# Substitutions in a nanobody designed against SpoVG

Target, the putative septation protein SpoVG from Bacillota: MNVTDVKIRKMNTIGPVKAIASVTIDNEFVIHEVKVVEGPNGIFVAMPSRRTADGKYRDIAHPVSPEARALVTGIVLETYERAKSSLLSSVGI

Starting nanobody: QVQLQESGGGLVQPGGSLRLSCAASGFTFRHYGMSWVRQAPGEGREWVSDILIQEDYTYYADSVKGRFTIARDNVKNTLYLLMDSLKSDDTAVYYCARINPEIRRRGAFDYWGQGTQVTVSS

Predicted structure:
Amino acid sequence: MNVTDVKIRKMNTIGPVKAIASVTIDNEFVIHEVKVVEGPNGIFVAMPSRRTADGKYRDIAHPVSPEARALVTGIVLETYERAKSSLLSSVGI
Amino acid sequence: QVQLQESGGGLVQPGGSLRLSCAASGFTFRHYGMSWVRQAPGEGREWVSDILIQEDYTYYADSVKGRFTIARDNVKNTLYLLMDSLKSDDTAVYYCARINPEIRRRGAFDYWGQGTQVTVSS
Repeated sequence: MNVTDVKIRKMNTIGPVKAIASVTIDNEFVIHEVKVVEGPNGIFVAMPSRRTADGKYRDIAHPVSPEARALVTGIVLETYERAKSSLLSSVGI
Repeated sequence: QVQLQESGGGLVQPGGSLRLSCAASGFTFRHYGMSWVRQAPGEGREWVSDILIQEDYTYYADSVKGRFTIARDNVKNTLYLLMDSLKSDDTAVYYCARINPEIRRRGAFDYWGQGTQVTVSS
């Protein structure tokens, strides 16, 4: 499984949700509403979710394996940090 | 089990060059951002450089910018630090570290190597 694109759809300066992104997998499948969230322990990635009748939130889509979770979250955070920077350093090679 | 093993340290004269290597095992190396961090005697750890999952994304501390180059080989599962124009201030133990993929905060590395000593002396 490869993450083939991440597009930052919206960036916020107010509130805990700092960005909303779309993640494309293998050039064939897209997950919308992936969120970059600032929590008490740092910035992390939340998968799209919906509130159920019992008042709990359930992910609509999520990585199943630890490897898939690391890949999706890692690339989304990298893309967010790059988009947040007003200056892009020359990336080598 | 995740393991990171640094090598390539040694004694070098000021102005010299050195290449550090970090062999990675126990995880899918290409799926993680990687970092070099150093610690001089009696001092705290100082971040040196990052190379992210997207290899075009490299970052350097101001103290090493223009002199050090971070690189990775995702086939050999190896991280590199090419150090040029070395100064006595670069004397430290250099650690390879894996960037925590799930949270961004200062000092968010989830695995560390044992370190390799670099000594720059005239």

The site centres on a helical stretch of the target from R69 to R82, next to a loop and strand at N41 to I43. The binder's CDR1 meets target A70 and L71, CDR2 covers G74, I75, E78 and R82, and CDR3 reaches from the helix to the strand. Numbering is sequential along each chain and follows no antibody scheme.

All structures and outcomes are computed predictions, not measurements. Each design is made from, and compared with, the best so far, called the incumbent.

## I53L

Binder I53, in CDR2, rests against target G74, I75 and E78, with a backbone hydrogen bond to E78. The I53L substitution reduces predicted affinity for the target. The variant cannot be placed reliably, so its contacts are unknown. Since leucine and isoleucine are isomers, side-chain shape may matter here.

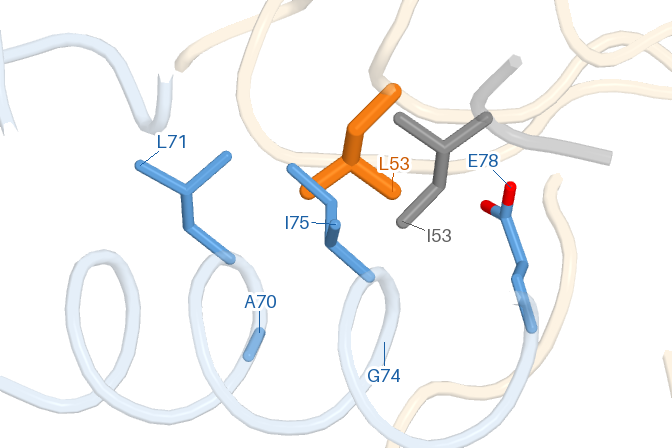
Binder I53L, with the old side chain in gray, the new in orange, and target A70, L71, G74, I75 and E78 in blue. Here and below, any dashes link polar atoms that lie close in one sampled model; the description keeps to bonds found in a majority of the models.

## P101I

Binder P101, in CDR3, touches target A70 and hydrogen-bonds through its backbone to T73 and G74. Relative to the incumbent, the P101I variant weakens modelled binding. No dependable geometry emerges, though a bulky, branched residue may fit poorly so near the helix.

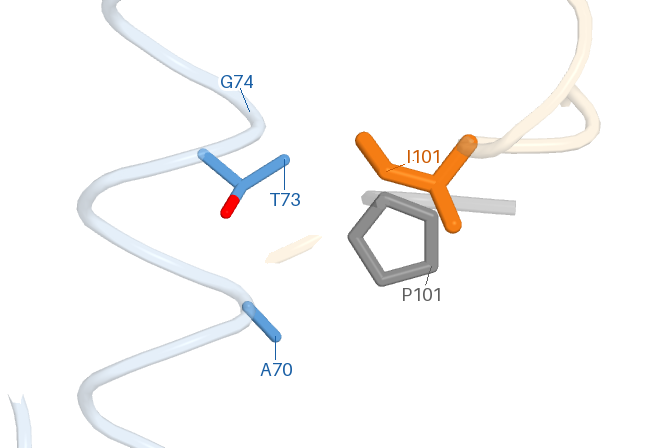
Binder P101I beside target A70, T73 and G74.

## Y57I

Binder Y57, in CDR2, lies against target E78 and R82. Y57I produces about equivalent predicted binding and is not retained. The placement is uncertain, leaving open whether isoleucine takes over the ring's contacts.

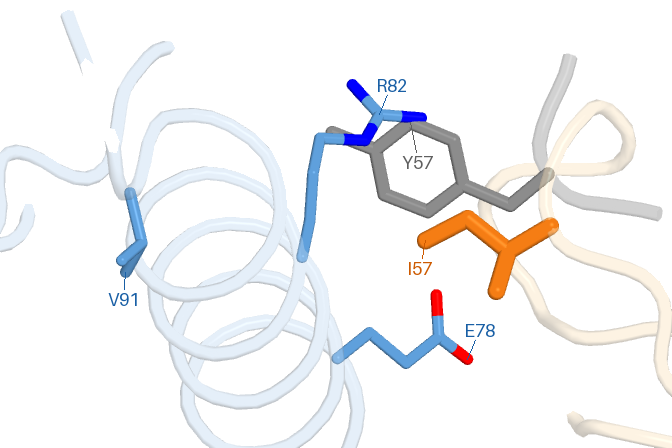
Binder Y57I with target E78, R82 and V91.

## I53H and D56Q

This design changes two CDR2 residues: I53, which covers target G74, I75 and E78, and D56, which grazes R82. Together, I53H and D56Q reduce predicted affinity. The binding geometry is unresolved. Polar histidine may suit the nonpolar patch poorly, but its effect cannot be separated from the loss of aspartate.

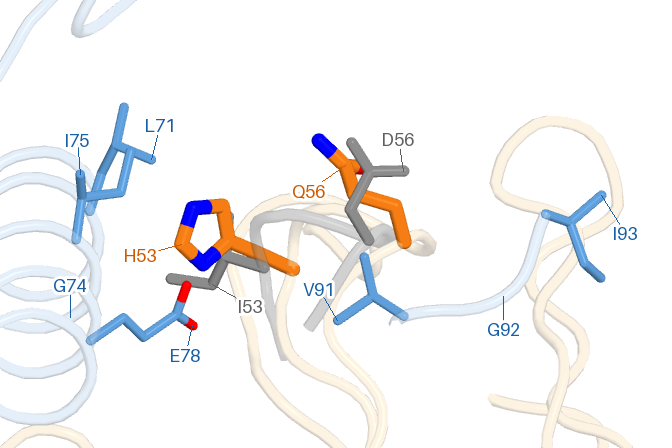
Binder I53H and D56Q, laid onto the earlier design's pose, near target L71, G74, I75, E78 and V91 to I93.

## I103F

Binder I103, in CDR3, sits against target N41 and G42. The I103F variant is predicted to bind less well, and the starting sequence remains the incumbent. With no trustworthy placement, crowding by the larger ring is only a possible explanation.

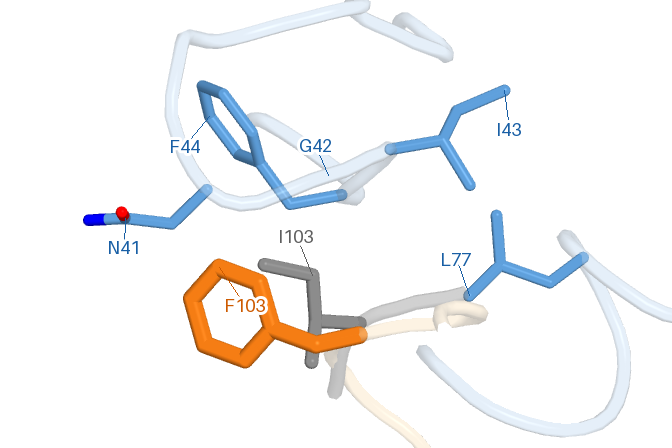
Binder I103F with target N41 to F44 and L77.

## H31Y

Binder H31, in CDR1, contacts target L71. H31Y produces much tighter predicted binding, and this design becomes the incumbent.

Tyrosine keeps the L71 contact, adds packing against target E67 and hydrogen-bonds to the backbone of M1. Hydrogen bonds also appear from the binder's T28 backbone, R30 and Q54 to target E67, N2 and T79, respectively, while binder P101 loses its bond to G74. The longer, hydroxyl-tipped side chain probably anchors CDR1 across both the helix and the target's N-terminus.

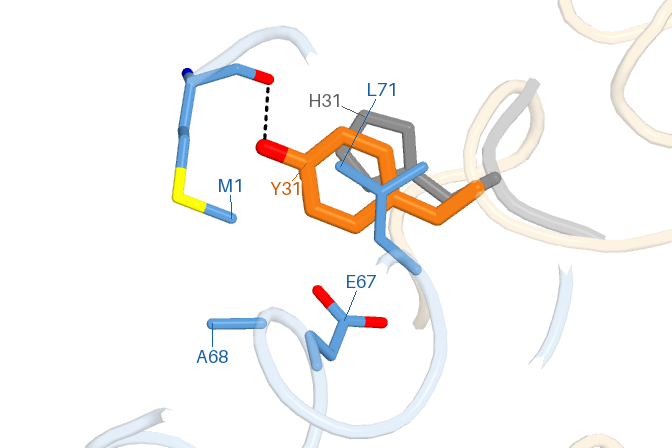
Binder H31Y among target M1, E67, A68 and L71.

## L52G

Binder L52, in CDR2, presses against target E78. The L52G substitution enhances predicted affinity and is carried forward with H31Y. Glycine makes only marginal contact with E78. Removing the side chain plausibly leaves room for this charged residue, which neighbouring CDR2 positions hold by hydrogen bonds.

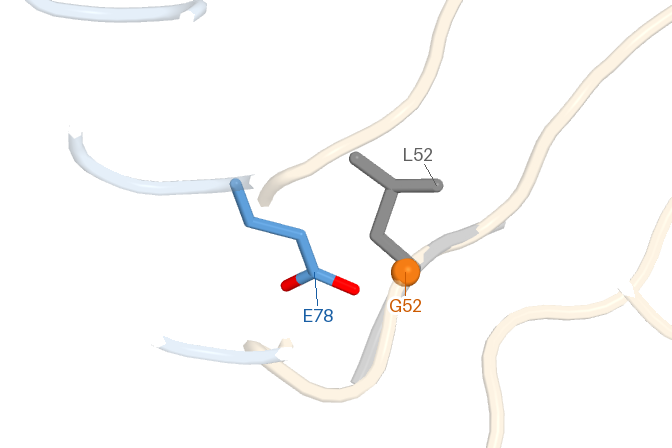
Binder L52G next to target E78.

## E102W

Binder E102, in CDR3, leans on target R69. The E102W variant does essentially nothing to modelled binding, so the incumbent stands. Tryptophan spreads over target P66, R69 and A70, while binder R104 loses a contact that it makes with E81 in the incumbent. The added surface may merely offset that loss and the removal of a negative charge near R69.

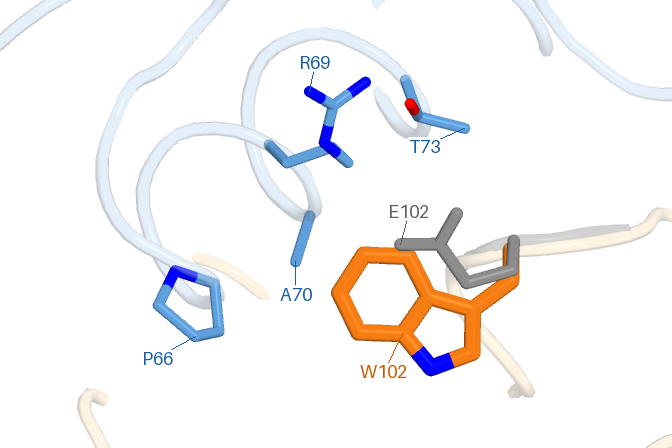
Binder E102W with target P66, R69, A70 and T73.

## G52N

Binder G52 scarcely reaches target E78. G52N produces much looser predicted binding than the incumbent. Asparagine restores packing against E78, as leucine had. Since a polar and a nonpolar side chain both fare worse than glycine, the position probably needs free space or glycine's backbone flexibility.

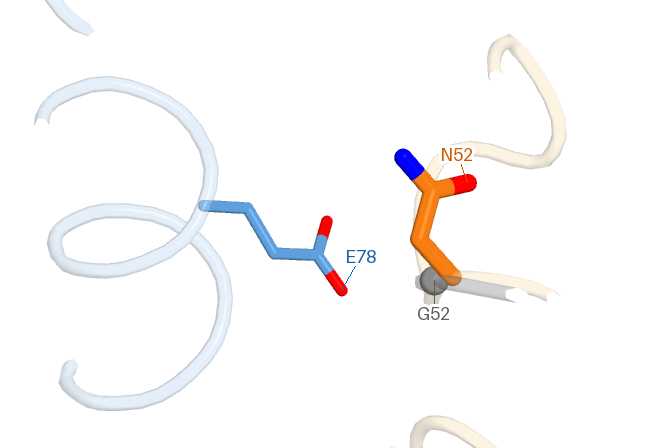
Binder G52N beside target E78.

## Q54N

Binder Q54, in CDR2, touches target I75 and hydrogen-bonds to E78 and T79. The Q54N substitution reduces computed affinity. Only the backbone hydrogen bond to E78 survives. Asparagine carries the same amide on a chain one methylene shorter, apparently too short to reach these partners.

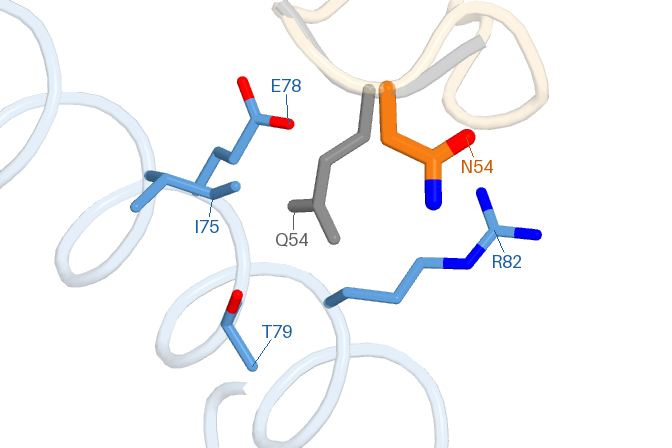
Binder Q54N with target I75, E78, T79 and R82.

## Y31F and G52F

Binder Y31 lies on target E67 and L71 and bonds to the M1 backbone, while G52 just brushes E78. The variant with Y31F and G52F greatly weakens predicted binding. F31 keeps the packing but lacks the hydroxyl for the M1 bond, and F52 puts bulk against E78. Either could contribute, and this design does not separate them.

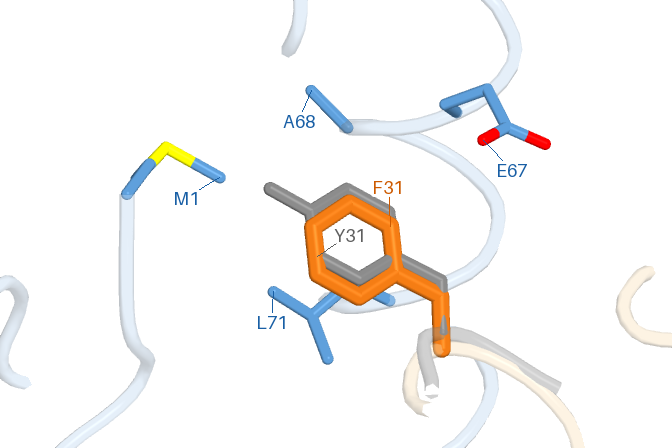
Binder Y31F with target M1, E67, A68 and L71.

## Q54R

Binder Q54 engages target I75, E78 and T79 with an uncharged side chain. Q54R produces about equivalent predicted binding, leaving the incumbent in place. Arginine forms a salt bridge with E78 and hydrogen bonds to T79 and the I75 backbone. Binder Y59 gains a bond to target R82, while I53 loses its packing against E78. The cost of stripping water from charged groups may cancel the gains.

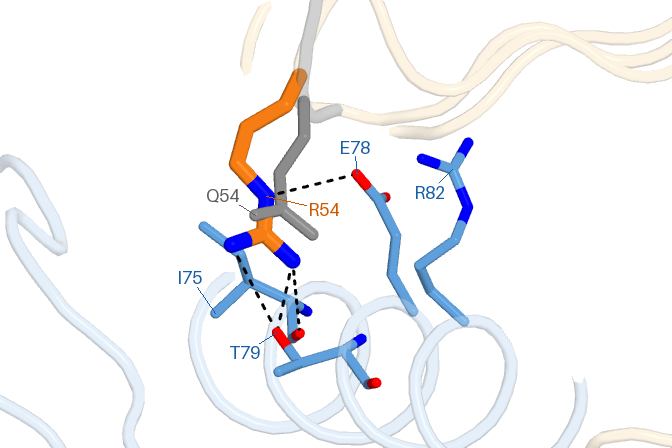
Binder Q54R facing target I75, E78, T79 and R82.

## Q54R and P101G

This design pairs Q54R, at the contact with target I75, E78 and T79, with P101G in CDR3, where proline rests on A70. The two substitutions enhance predicted affinity, and both join H31Y and L52G in the incumbent.

R54 makes the same contacts as it does alone, and G101 only skims target R69, A70 and T73. Binder I53 and R104 lose packing against E78 and E81, respectively. Because Q54R alone is neutral, the gain points to P101G, at least alongside R54. The contacts do not explain it, though glycine may let CDR3 relax where proline and isoleucine constrain it.

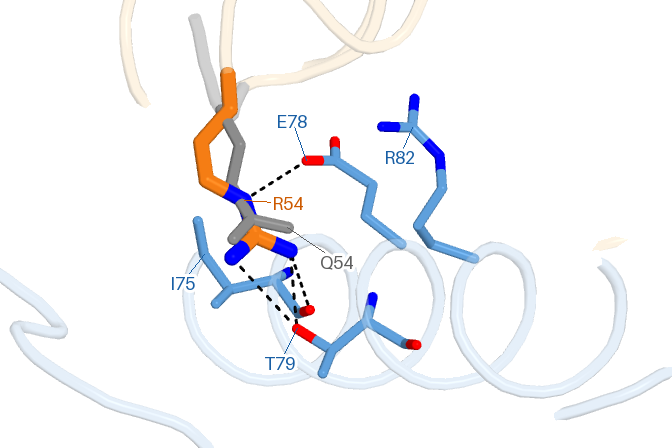
Binder Q54R in the paired design, with target I75, E78, T79 and R82.

## I53T

Binder I53 now covers target L71, G74 and I75 and retains its backbone bond to E78. The I53T variant weakens modelled binding. Threonine adds a hydrogen bond to E78 but gives up the nonpolar packing, and binder R105 loses a bond to the target's N41 backbone. The new polar contact seems a poor exchange for covering the hydrophobic patch.

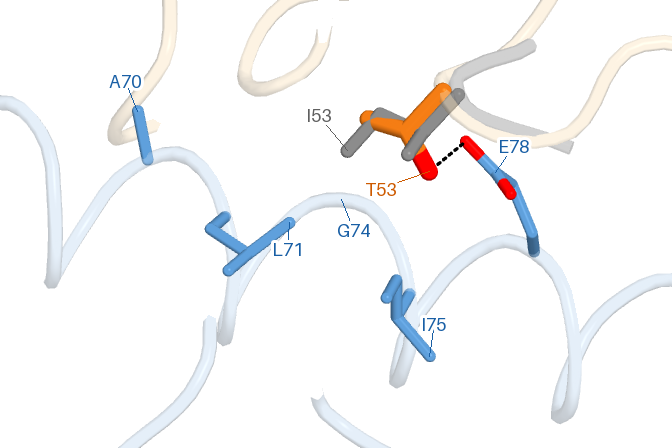
Binder I53T with target A70, L71, G74, I75 and E78.

## F27L

Binder F27, in CDR1, has only a glancing contact with target E67. F27L produces looser predicted binding. Leucine is equally peripheral, but binder T28 loses its hydrogen bonds to E67, and Y31 its bond to M1. The phenyl ring probably supports the loop conformation that positions these neighbours.

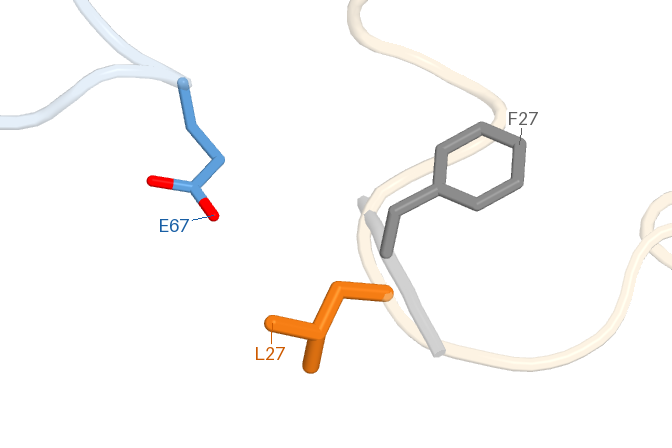
Binder F27L near target E67.

## I53V and Y57R

In CDR2, I53 contacts target L71, G74 and I75, and Y57 contacts E78 and R82. The I53V and Y57R substitutions together reduce predicted affinity. Valine no longer reaches L71, and arginine keeps the tyrosine's partners but brings a positive charge close to R82. Lost packing, repulsion or both may be responsible.

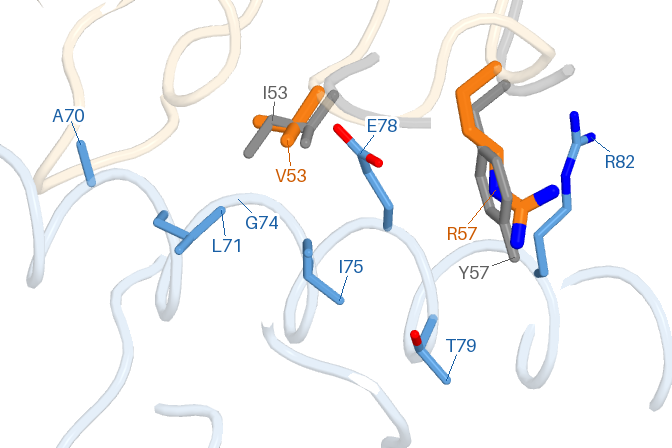
Binder I53V and Y57R along target L71, G74, I75, E78 and R82.

## T28R and Y57H

Binder T28, in CDR1, bonds to target E67 through both backbone and side chain, while Y57 lies on E78 and R82. The variant with T28R and Y57H leaves predicted binding essentially unchanged and is not kept.

R28 retains the backbone bond and trades the other for packing. H57 keeps the E78 contact, leaves R82 and bonds to E81. Binder R104 gains a salt bridge with E81, while R54 settles against E78, loses its bond to the I75 backbone and approaches the like-charged R82. These gains and losses may balance.

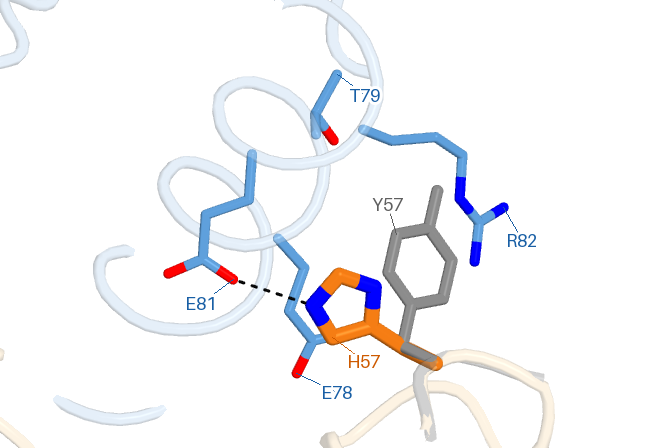
Binder Y57H with target E78, T79, E81 and R82.

## I53M

Binder I53 sits on the patch formed by target L71, G74 and I75. I53M produces much looser predicted binding. Methionine touches the same residues and keeps the backbone bond to E78, so the contacts do not account for the loss. Taken with I53L, the result suggests a preference for isoleucine's compact, beta-branched shape beyond hydrophobicity alone.

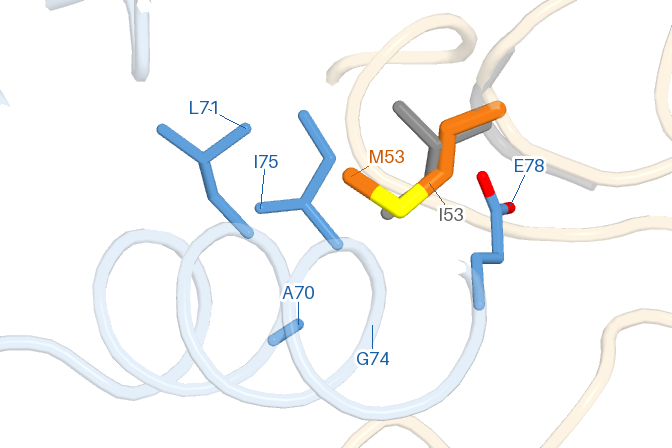
Binder I53M against target A70, L71, G74, I75 and E78.

## E102W and R104T

In CDR3, E102 touches target R69, while R104 lies on L77 and forms a backbone-to-backbone hydrogen bond with I43. Together, E102W and R104T reduce predicted affinity.

W102 now contacts target I43 and F44, and T104 touches I43 without the backbone bond or the L77 contact. Binder I103 and R105 lose their hold on the N41 and G42 region. E102W alone is neutral in an earlier incumbent, which casts suspicion on R104T, but the rearrangement may require both.

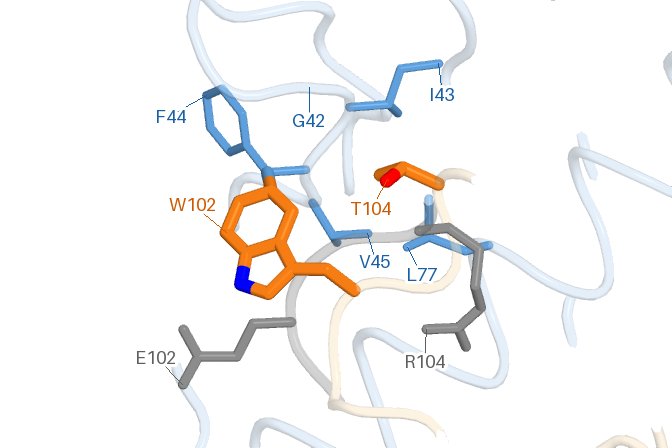
Binder E102W and R104T, with the old binder laid onto the new pose, near target G42 to V45 and L77.

## The design carrying H31Y, L52G, Q54R and P101G

The best design overall carries these four substitutions. It is predicted to bind far better than the starting nanobody, and its interface is modelled with confidence.

Final sequence: QVQLQESGGGLVQPGGSLRLSCAASGFTFRYYGMSWVRQAPGEGREWVSDIGIREDYTYYADSVKGRFTIARDNVKNTLYLLMDSLKSDDTAVYYCARINGEIRRRGAFDYWGQGTQVTVSS

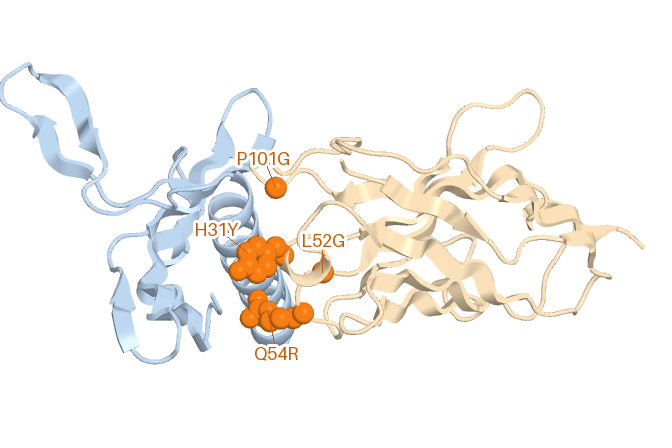
The whole final complex, with the target in pale blue, the binder in pale orange and side chains that differ from the start as orange spheres.

## What the target wants from a binder

In CDR1, the predictions favor tyrosine at binder position 31, whose ring covers target E67 and L71 while its hydroxyl reaches the M1 backbone. Phenylalanine at 27 appears to support this arrangement despite little direct contact.

In CDR2, they favor glycine at 52, leaving space beside target E78, and isoleucine at 53 on the L71, G74 and I75 patch. Position 54 suits a long polar side chain, glutamine or arginine, that reaches E78 and T79. Position 57 appears more tolerant.

In CDR3, they favor glycine at 101, tested only with R54, and keeping I103 and R104 against the target's N41 to I43 segment, including the backbone pairing with I43.

The predictions argue against a side chain at 52, replacing I53 even with a similar hydrophobic residue, shortening 54, isoleucine at 101 and phenylalanine at 103. Paired substitutions suggest, less firmly, avoiding a positive charge at 57 near target R82 and threonine at 104. Extra contacts alone do not ensure tighter predicted binding at this site, where shape and room for the loops seem to matter as much.